# Side-chain substitutions in a minibinder against a Bacillales acetyltransferase

The target is an acetyltransferase from Bacillales, and the sequence used may represent one domain of it.

Target sequence: MLIDTNEKLIRTERLFMRKPSIEDIDEFYEIVKNNEVDKWLAVSRGMSREEAEQYVGKLIEHWNQNGFGVWLVFNTTTGEMMGHCGLRYIDGTKDVEIMYLLDLKFWGNGYATEAAQAAIQYAFHTMKINRLIARIRSANDKSKNVLEKSGFKYTQDVNHEGHQLSYYECKEFIIR

The site combines a strand near the target's N terminus with a neighbouring helical surface. It is engaged by a 64-residue minibinder.

Starting binder sequence: MSKLEKVYEEAFEIAEEKRKSGKYPPNYVIFIEKDEEDPDGEKYNVIIAFYKPGEIQYVFRYKM

Predicted structure:
């Protein structure tokens, strides 16, 4: 699998994660064009090609501006792009949130939890922050399960611009 | 095989040996990034973190 130019790499048991680039747009678009993304992402929905290009551009910009961001997620065995997972600032704050989306065909195998846990560990050990936020639609039981398995705890419900969101947080524990 | 690919495979082998030892939580993640302090531009910083979600973490750091 080709990881030869990326300077920030994550490997888990089954996943390889690297920074997005412009060359990834077409493959990413195939994932997000037919998904019902609104069911599990607070800020995403099915995308046109132009929307996917703009979105990937924003992910790249966040990395360039802040030195951290959202990774693309790949299966280590097949090399197939599975989606994205990572970290970003909540607009207008210095709070860092986790976000993720995997293609529907990879659901039910623990991949989203595995990716989320990797991003959490990166935040704690590389970014040296001690608290993360996650925001999901309140009806999104699948994301709730991923967050809880990843060590997130429910904090509150918020109505944000007509959407019911559930907020979760994860805090770093003492290292032995 | 590139240097980065060799580092990637070596880090995975180390992580698997530690996981199999039974000394640490079974979940782990490997972070690999270029060592910007290396004057030859050939080394990588590697972090292997073993963890239990929301609980104990064990962190090992390597230069490869």
């Amino acid at each position: 699998m080709l990881i030869d130019t990326n300077e920030k790499l994550i490997r888990t048991e089954r996943l390889f994660m690297r920074k997005p680039s412009i060359e990834d747009i077409d493959e990413f678009y195939e994932i997000v064009k037919n998904n019902e993304v609104d069911k599990w992402l607070a800020v995403s929905r099915g995308m046109s090609r132009e929307e996917a290009e703009q979105y990937v551009g924003k992910l790249i910009e966040h990395w360039n501006q802040n030195g951290f961001g959202v990774w693309l997620v790949f299966n280590t065995t097949t090399g197939e792009m599975m989606g994205h997972c990572g970290l970003r600032y909540i607009d207008g704050t210095k709070d860092v949130e986790i976000m993720y989306l995997l293609d529907l065909k990879f659901w039910g195998n623990g991949y989203a939890t595995e990716a989320a846990q990797a991003a959490i560990q990166y935040a704690f050990h590389t970014m040296k922050i001690n608290r993360l936020i996650a925001r999901i639609r309140s009806a999104n039981d699948k994301s709730k399960n991923v967050l809880e398995k990843s060590g997130f705890k429910y904090t509150q419900d918020v109505n944000h611009e007509g959407h019911q969101l559930s907020y979760y947080e994860c805090k770093e524990f003492i290292i032995r | 095989m590139s240097k980065l690919e060799k580092v990637y495979e070596e880090a995975f082998e180390i992580a698997e040996e530690k996981r199999k030892s039974g000394k640490y939580p079974p979940n782990y993640v490997i972070f690999i990034e270029k060592d910007e302090e290396d004057p030859d531009g050939e080394k990588y910083n590697v972090i292997i973190a073993f963890y239990k979600p929301g609980e104990i973490q064990y962190v090992f750091r390597y230069k490869m």

Binder I30 and I32, in strand 1, form backbone hydrogen bonds with target R11 and L9. Binder helix 1 lies against target L9, R11 and F16, while the binder's strands meet the target helix bearing Q117, Q121 and H125. All structures, and all gains, losses and neutral effects described here, are computed rather than measured. Each candidate is made from, and compared with, the best design so far, called the parent.

## 1. P53->L

Binder P53, a loop residue resting on target Q117 and S150, becomes leucine. The candidate is a better predicted binder and becomes the parent. L53 lies against target G151 and F173, suggesting that the longer hydrophobic side chain reaches a patch that proline cannot.

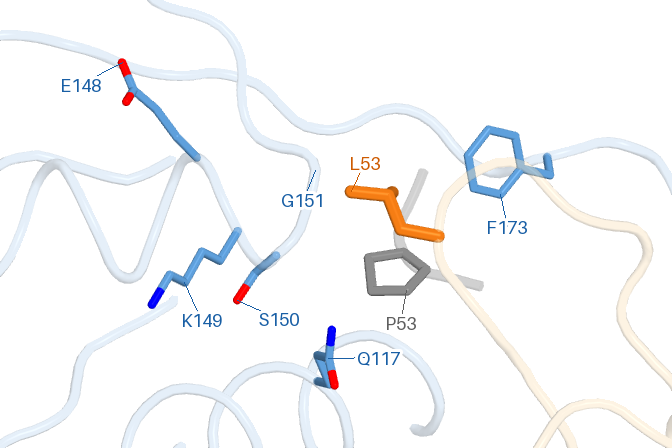
P53->L with target Q117, S150, G151 and F173; close-ups show the old side chain in gray, the new one in orange and target residues in blue. Each close-up shows one of several predicted models, with close polar atoms joined by dashes; some don't hold up in repeat predictions, and the text doesn't count them.

## 2. R61->K

Lysine replaces binder R61, which sits in strand 3 near the like charge of target K128. The substitution is predicted to be deleterious and is dropped. K61 has no stable target contact, and although other contacts form, binder L53 leaves target G151 and binder Q57 loses its hydrogen bond to target H125. These indirect losses may outweigh any relief of repulsion.

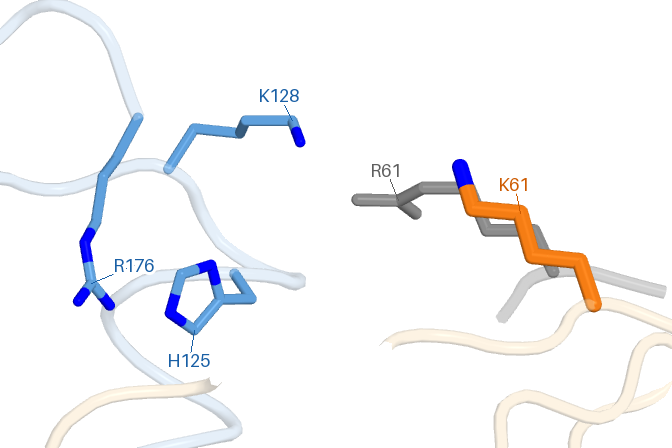
R61->K with target H125, K128 and R176.

## 3. F12->D

In helix 1, binder F12 lies against target R11 and is changed to aspartate. The modelled interface deteriorates, so the parent stays. D12 forms a salt bridge with target R11, but an ion pair that competes with water may be worth less than a broad ring covering the arginine.

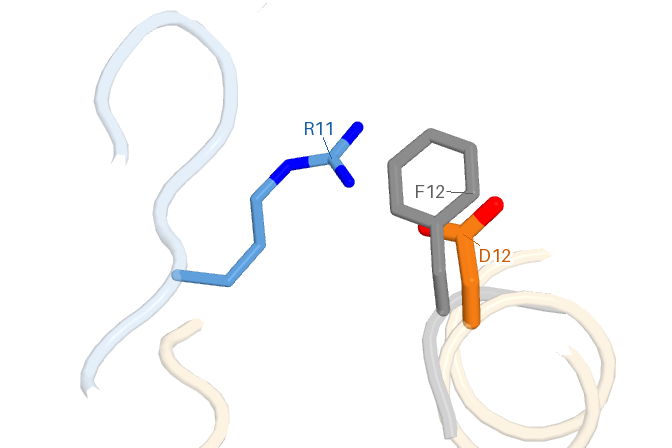
F12->D beside target R11.

## 4. L4->F

Binder L4, a helix 1 residue touching target I3 and L9, becomes phenylalanine. This is expected to hurt and is not kept. The ring retains both partners and binder Y8 gains contact with target L9, so the contacts do not explain the decline.

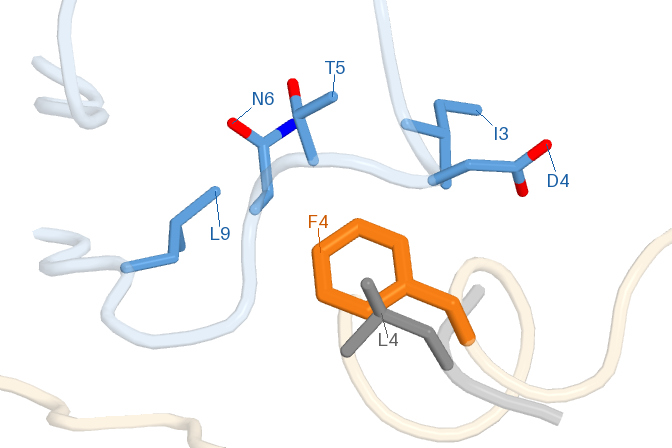
L4->F with target I3, D4, N6 and L9.

## 5. Y8->E

Glutamate replaces binder Y8 of helix 1, which hydrogen-bonds to target R11 and rests on both R11 and F16. The substitution is predicted to be neutral, and the parent stands. E8 forms a salt bridge with target R11 and still touches F16. The binder also shifts, trading contacts elsewhere, so the result may reflect offsetting changes across the interface.

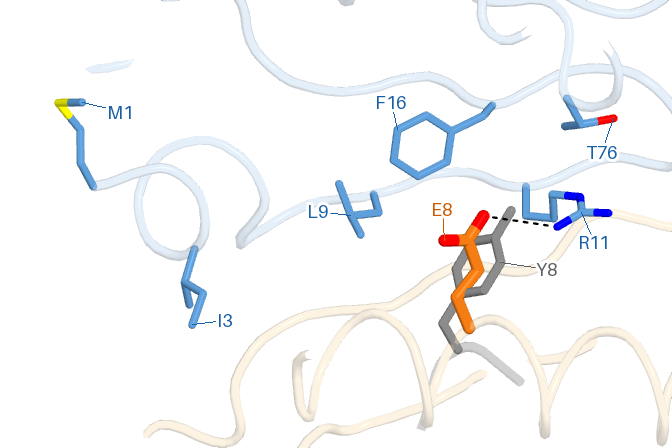
Y8->E with target I3, L9, R11 and F16.

## 6. L53->Q

Binder L53, the loop contact with target G151 and F173, becomes glutamine. The candidate is a far poorer predicted binder, and leucine is retained. Q53 makes no lasting contact, although binder G54 and I56 gain contacts with the target helix. Because glutamine is similar in size to leucine, this patch probably favors nonpolar character as well as reach.

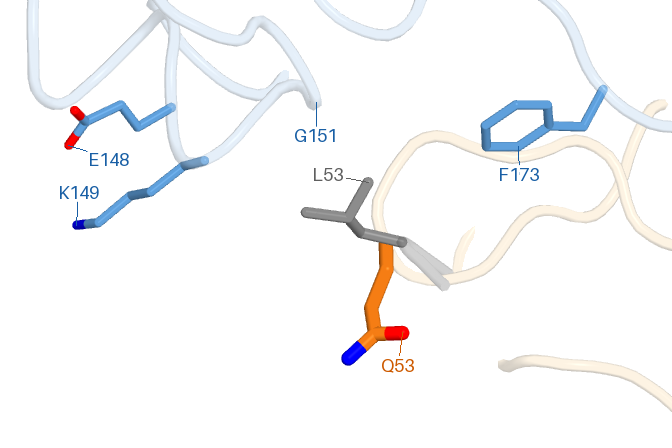
L53->Q with target E148, K149, G151 and F173.

## 7. E5->L, E33->R and G54->I

Binder E5 in helix 1 and G54 in a loop, neither in steady contact with the target, become leucine and isoleucine. Binder E33 in strand 1, salt-bridged to target K8, becomes arginine. The modelled interface deteriorates sharply, and all three are discarded.

L5 remains unengaged, R33 only grazes target T126, and I54 touches target C170 while its backbone hydrogen-bonds to target Q121. Reversing the charge beside target K8 is a plausible cause, as is the loss of glycine's flexibility, but neither is isolated here.

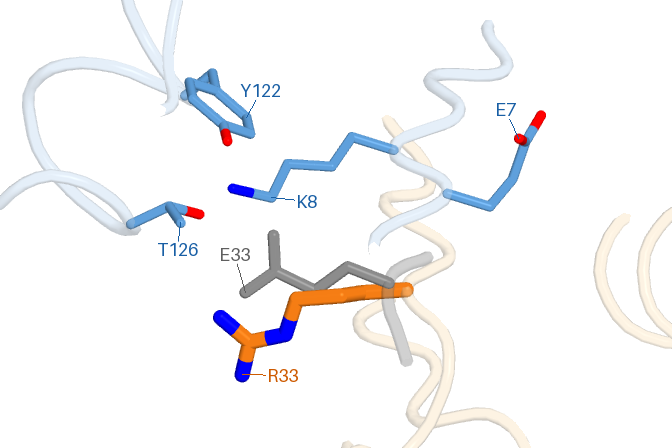
E33->R with target E7, K8, Y122 and T126.

## 8. A49->I

Isoleucine replaces binder A49, a strand 2 residue that scarcely reaches target Q121 and H125. The substitution is predicted to be beneficial and is carried forward. I49 settles against target H125 as binder V59 gives up its packing there, and binder Q57 gains a hydrogen bond to target Q121. Isoleucine suits strands and probably fills space that alanine leaves open.

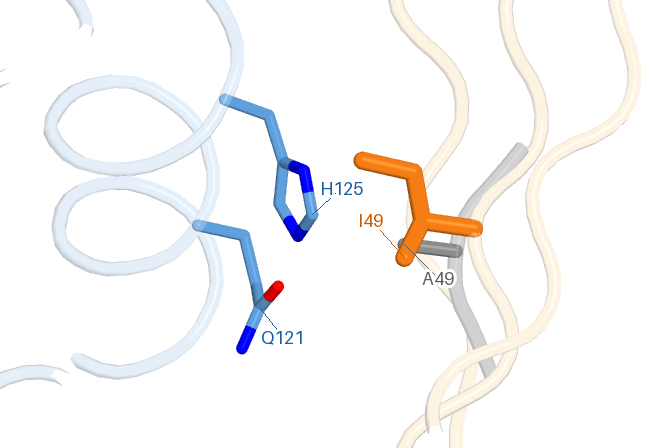
A49->I with target Q121 and H125.

## 9. I49->Y

Binder I49, in contact with target H125, is changed to tyrosine. This is expected to hurt considerably, and the parent is kept. Y49 still meets target H125 and helix 1 gains contacts, so the contacts alone do not explain the loss. The ring may be too bulky, or its hydroxyl too polar, for this space.

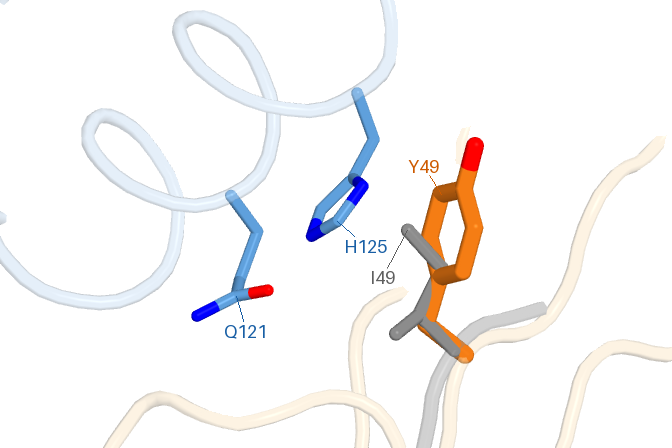
I49->Y beside target Q121 and H125.

## 10. V59->G

Binder V59 in strand 3, now only brushing target H125, becomes glycine. The modelled interface is about as good as before, and the parent remains. G59 has no persistent target contact. With binder I49 covering target H125, the valine probably contributes little.

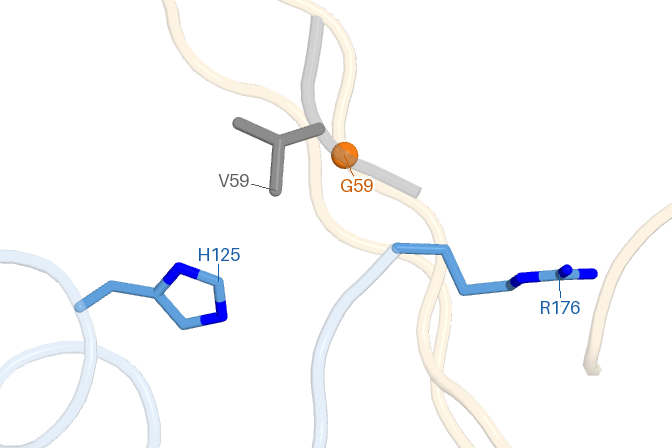
V59->G with target H125 and R176.

## 11. I47->T, Y51->F and I56->K

In strand 2, binder I47, which has no regular target partner, becomes threonine. Binder Y51, which lies on target Q117 and Q121 and hydrogen-bonds to the former, becomes phenylalanine. Binder I56, a loop residue touching target I175, becomes lysine. The modelled interface improves, and all three enter the parent.

F51 keeps the packing without the hydrogen bond, while T47 and K56 make no steady contacts in this model. Elsewhere, binder K34 gains a backbone hydrogen bond with target E7, binder L4 and E5 reach target I3, and binder Y8 loses its hydrogen bond to target R11. The hydroxyl at position 51 appears dispensable in this combination, but no single substitution can be credited.

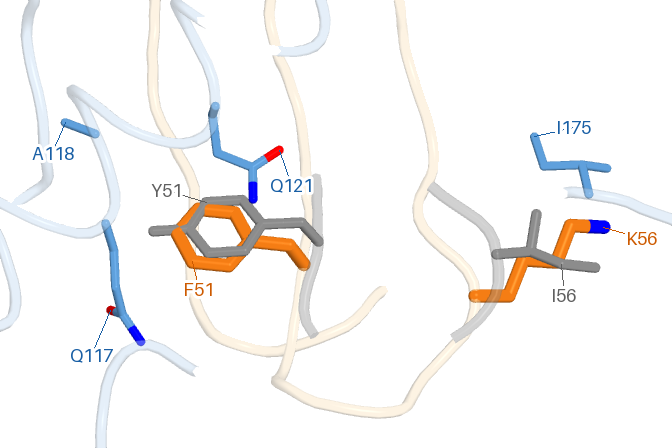
Y51->F and I56->K with target Q117, A118, Q121 and I175.

## 12. I49->Q

Glutamine replaces binder I49, which in this parent touches target Q121 and H125. The result is a poorer predicted binder, so isoleucine stays. Q49 keeps contact with target H125 and hydrogen-bonds to target Q121. That bond may not repay the cost of withdrawing an amide from water.

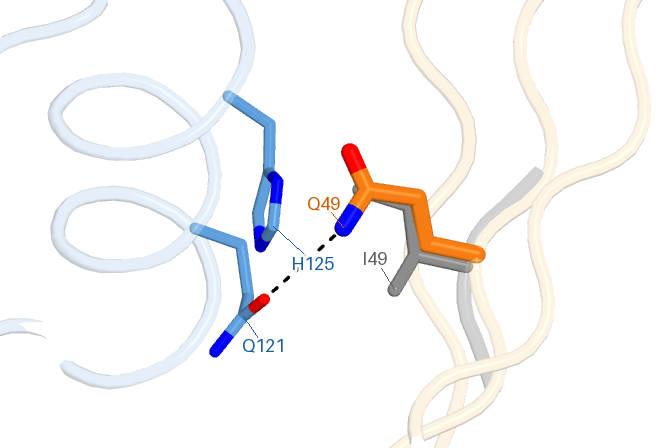
I49->Q with target Q121 and H125.

## 13. Y8->F

Binder Y8, resting on target R11 and F16, loses its hydroxyl to become phenylalanine. This is expected neither to help nor to hurt, and is not adopted. F8 keeps both partners and adds target M1 and I3, while binder E33 loses its salt bridge to target K8. The hydroxyl seems to matter little.

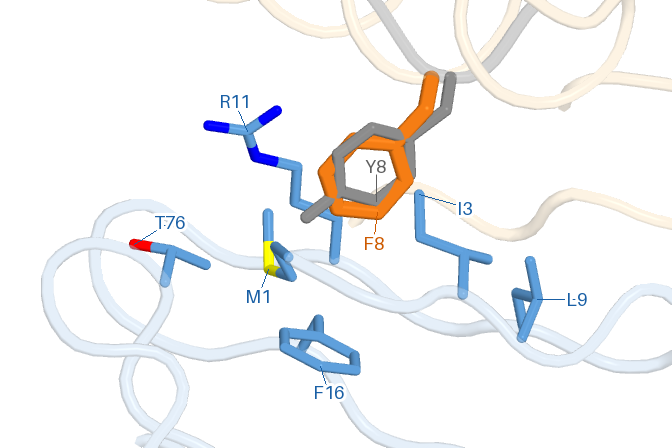
Y8->F with target M1, I3, R11 and F16.

## 14. I30->K

Binder I30 in strand 1, which meets target R11 through both backbone pairing and packing, becomes lysine. The substitution is predicted to be strongly deleterious and is rejected. The binder cannot be placed reliably, so its new contacts are unknown. A positive charge beside target R11, together with lost hydrophobic packing, may disrupt the strand pairing.

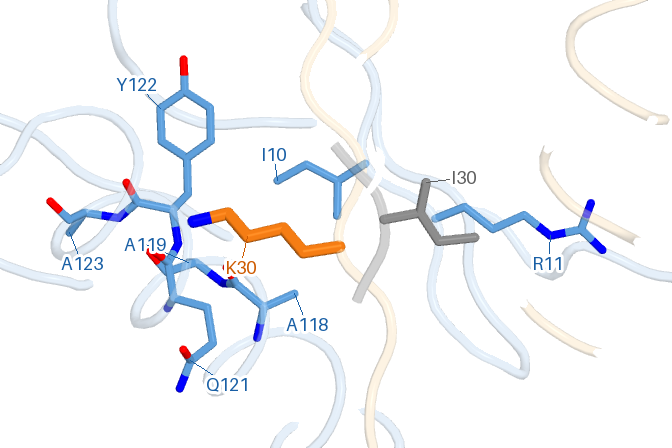
I30->K, laid onto the parent's pose, with target I10, R11, Q121 and Y122.

## 15. Y8->D

Aspartate takes the place of binder Y8 over target R11 and F16. The candidate is a much poorer predicted binder and is set aside. No dependable bound arrangement emerges. Glutamate is tolerated in an earlier parent, so charge alone is an unlikely cause; aspartate is shorter, offers less nonpolar surface and is less favorable in helices.

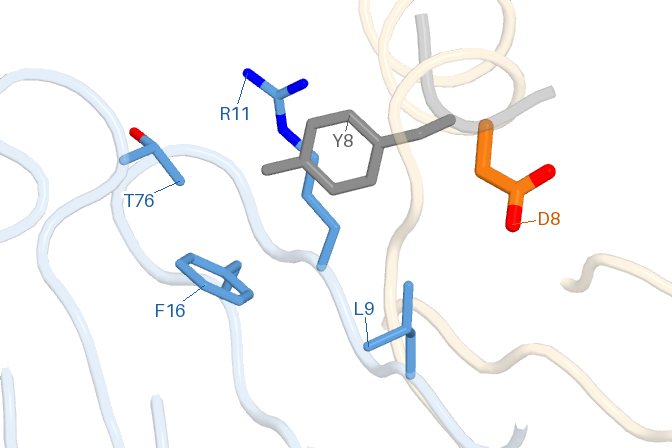
Y8->D, superimposed on the parent's pose, with target L9, R11, F16 and T76.

## 16. E5->L, I30->L and K34->R

Binder E5, now touching target I3, becomes leucine. In strand 1, binder I30 and K34, whose backbones pair with target R11 and E7, become leucine and arginine. Together they are expected to hurt, and none is retained.

These contacts all persist, and R34 also leans on target E7, but binder Y28 loses contact with target E13. Leucine's weaker strand preference at position 30 may contribute, although the three effects cannot be separated.

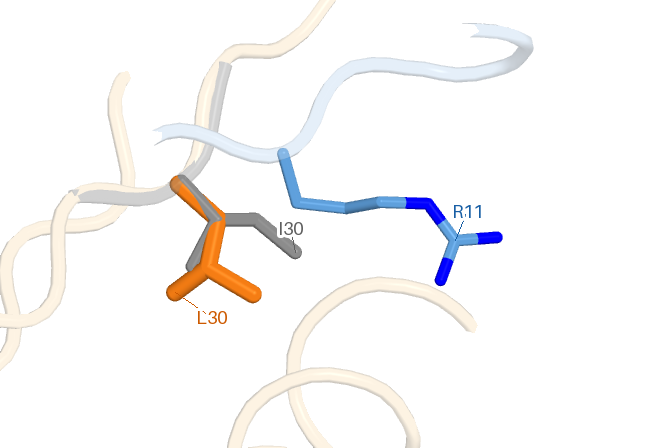
I30->L beside target R11.

## 17. E33->Q

Binder E33, which forms a salt bridge with target K8 and a hydrogen bond with target Y122, becomes glutamine. The predicted effect is neutral, and the parent is unchanged. Q33 loses both polar interactions but still lies against target K8. The salt bridge therefore seems dispensable, and its loss alone is unlikely to explain candidate 7.

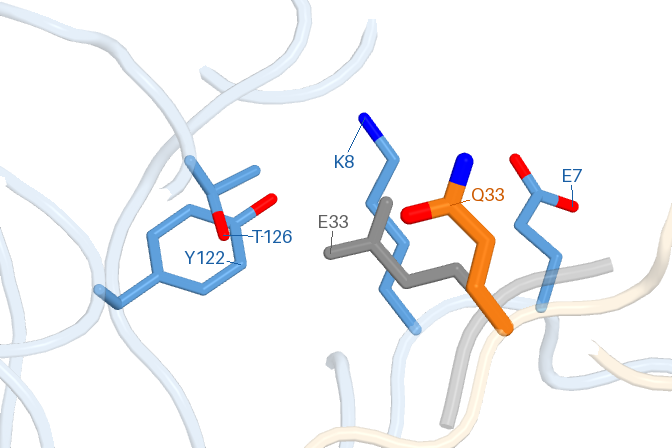
E33->Q with target E7, K8, Y122 and T126.

## 18. Y8->I

Binder Y8, in contact with target R11 and F16, is changed to isoleucine. The modelled interface improves, and the substitution is kept. I8 touches only target F16. Binder I32 gains a backbone hydrogen bond with target K8 as binder K34 loses its own with target E7, and helix 1 exchanges contacts with target I3 for N6 and E13. A compact hydrophobic side chain may let the helix and strand seat more favorably.

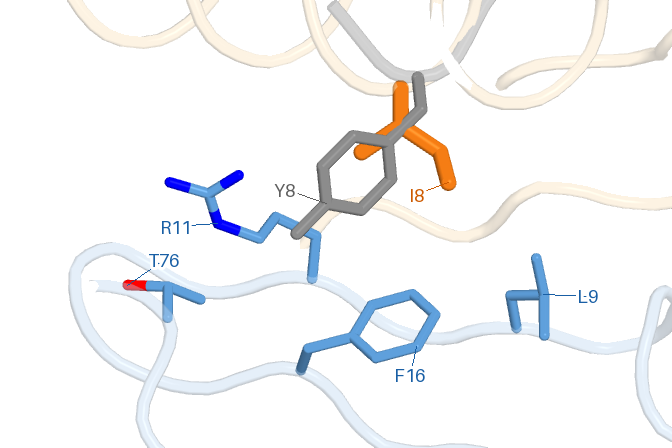
Y8->I with target L9, R11, F16 and T76.

## The resulting design

Candidate 18 is the best overall, carrying Y8->I, I47->T, A49->I, Y51->F, P53->L and I56->K. It is a far better predicted binder than the starting design, and its interface is modelled with confidence.

Final binder sequence: MSKLEKVIEEAFEIAEEKRKSGKYPPNYVIFIEKDEEDPDGEKYNVTIIFFKLGEKQYVFRYKM

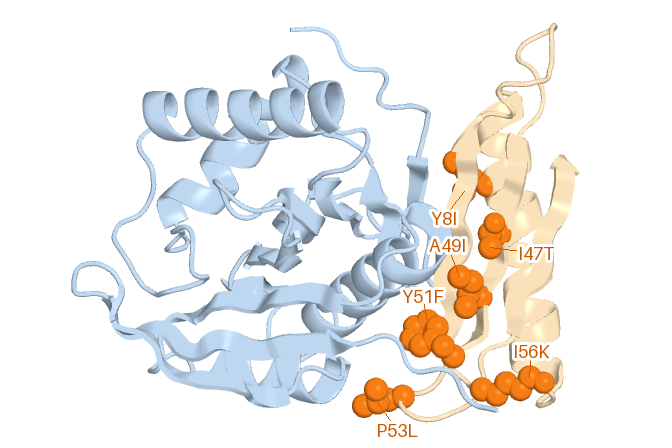
The final complex, with the target in pale blue, the binder in pale orange and side chains that differ from the start as orange spheres.

## What the predictions favor

The predictions favor a binder strand paired with the target's N-terminal strand through binder I30 and I32. Beside them, binder V29 and F31, which are not varied here, lie against the target helix around Q121.

Around this pairing, the models prefer nonpolar side chains of suitable size: isoleucine at binder position 8 against target F16, phenylalanine at 12 over target R11, isoleucine at 49 against target H125, and leucine at 53 by target G151. An aromatic ring at binder position 51 covers target Q117 and Q121 with or without a hydroxyl. The charge of binder E33 appears optional, as does the side chain of binder V59 once I49 is present.

On the binder, the predictions argue most strongly against lysine at 30, aspartate at 8, tyrosine at 49 and glutamine at 53. They also disfavor phenylalanine at 4, aspartate at 12, glutamine at 49 and lysine at 61. At positions 8, 12 and 49, trading a hydrophobic side chain for a new salt bridge or hydrogen bond brings no predicted gain, so well-fitted nonpolar packing is the favored choice.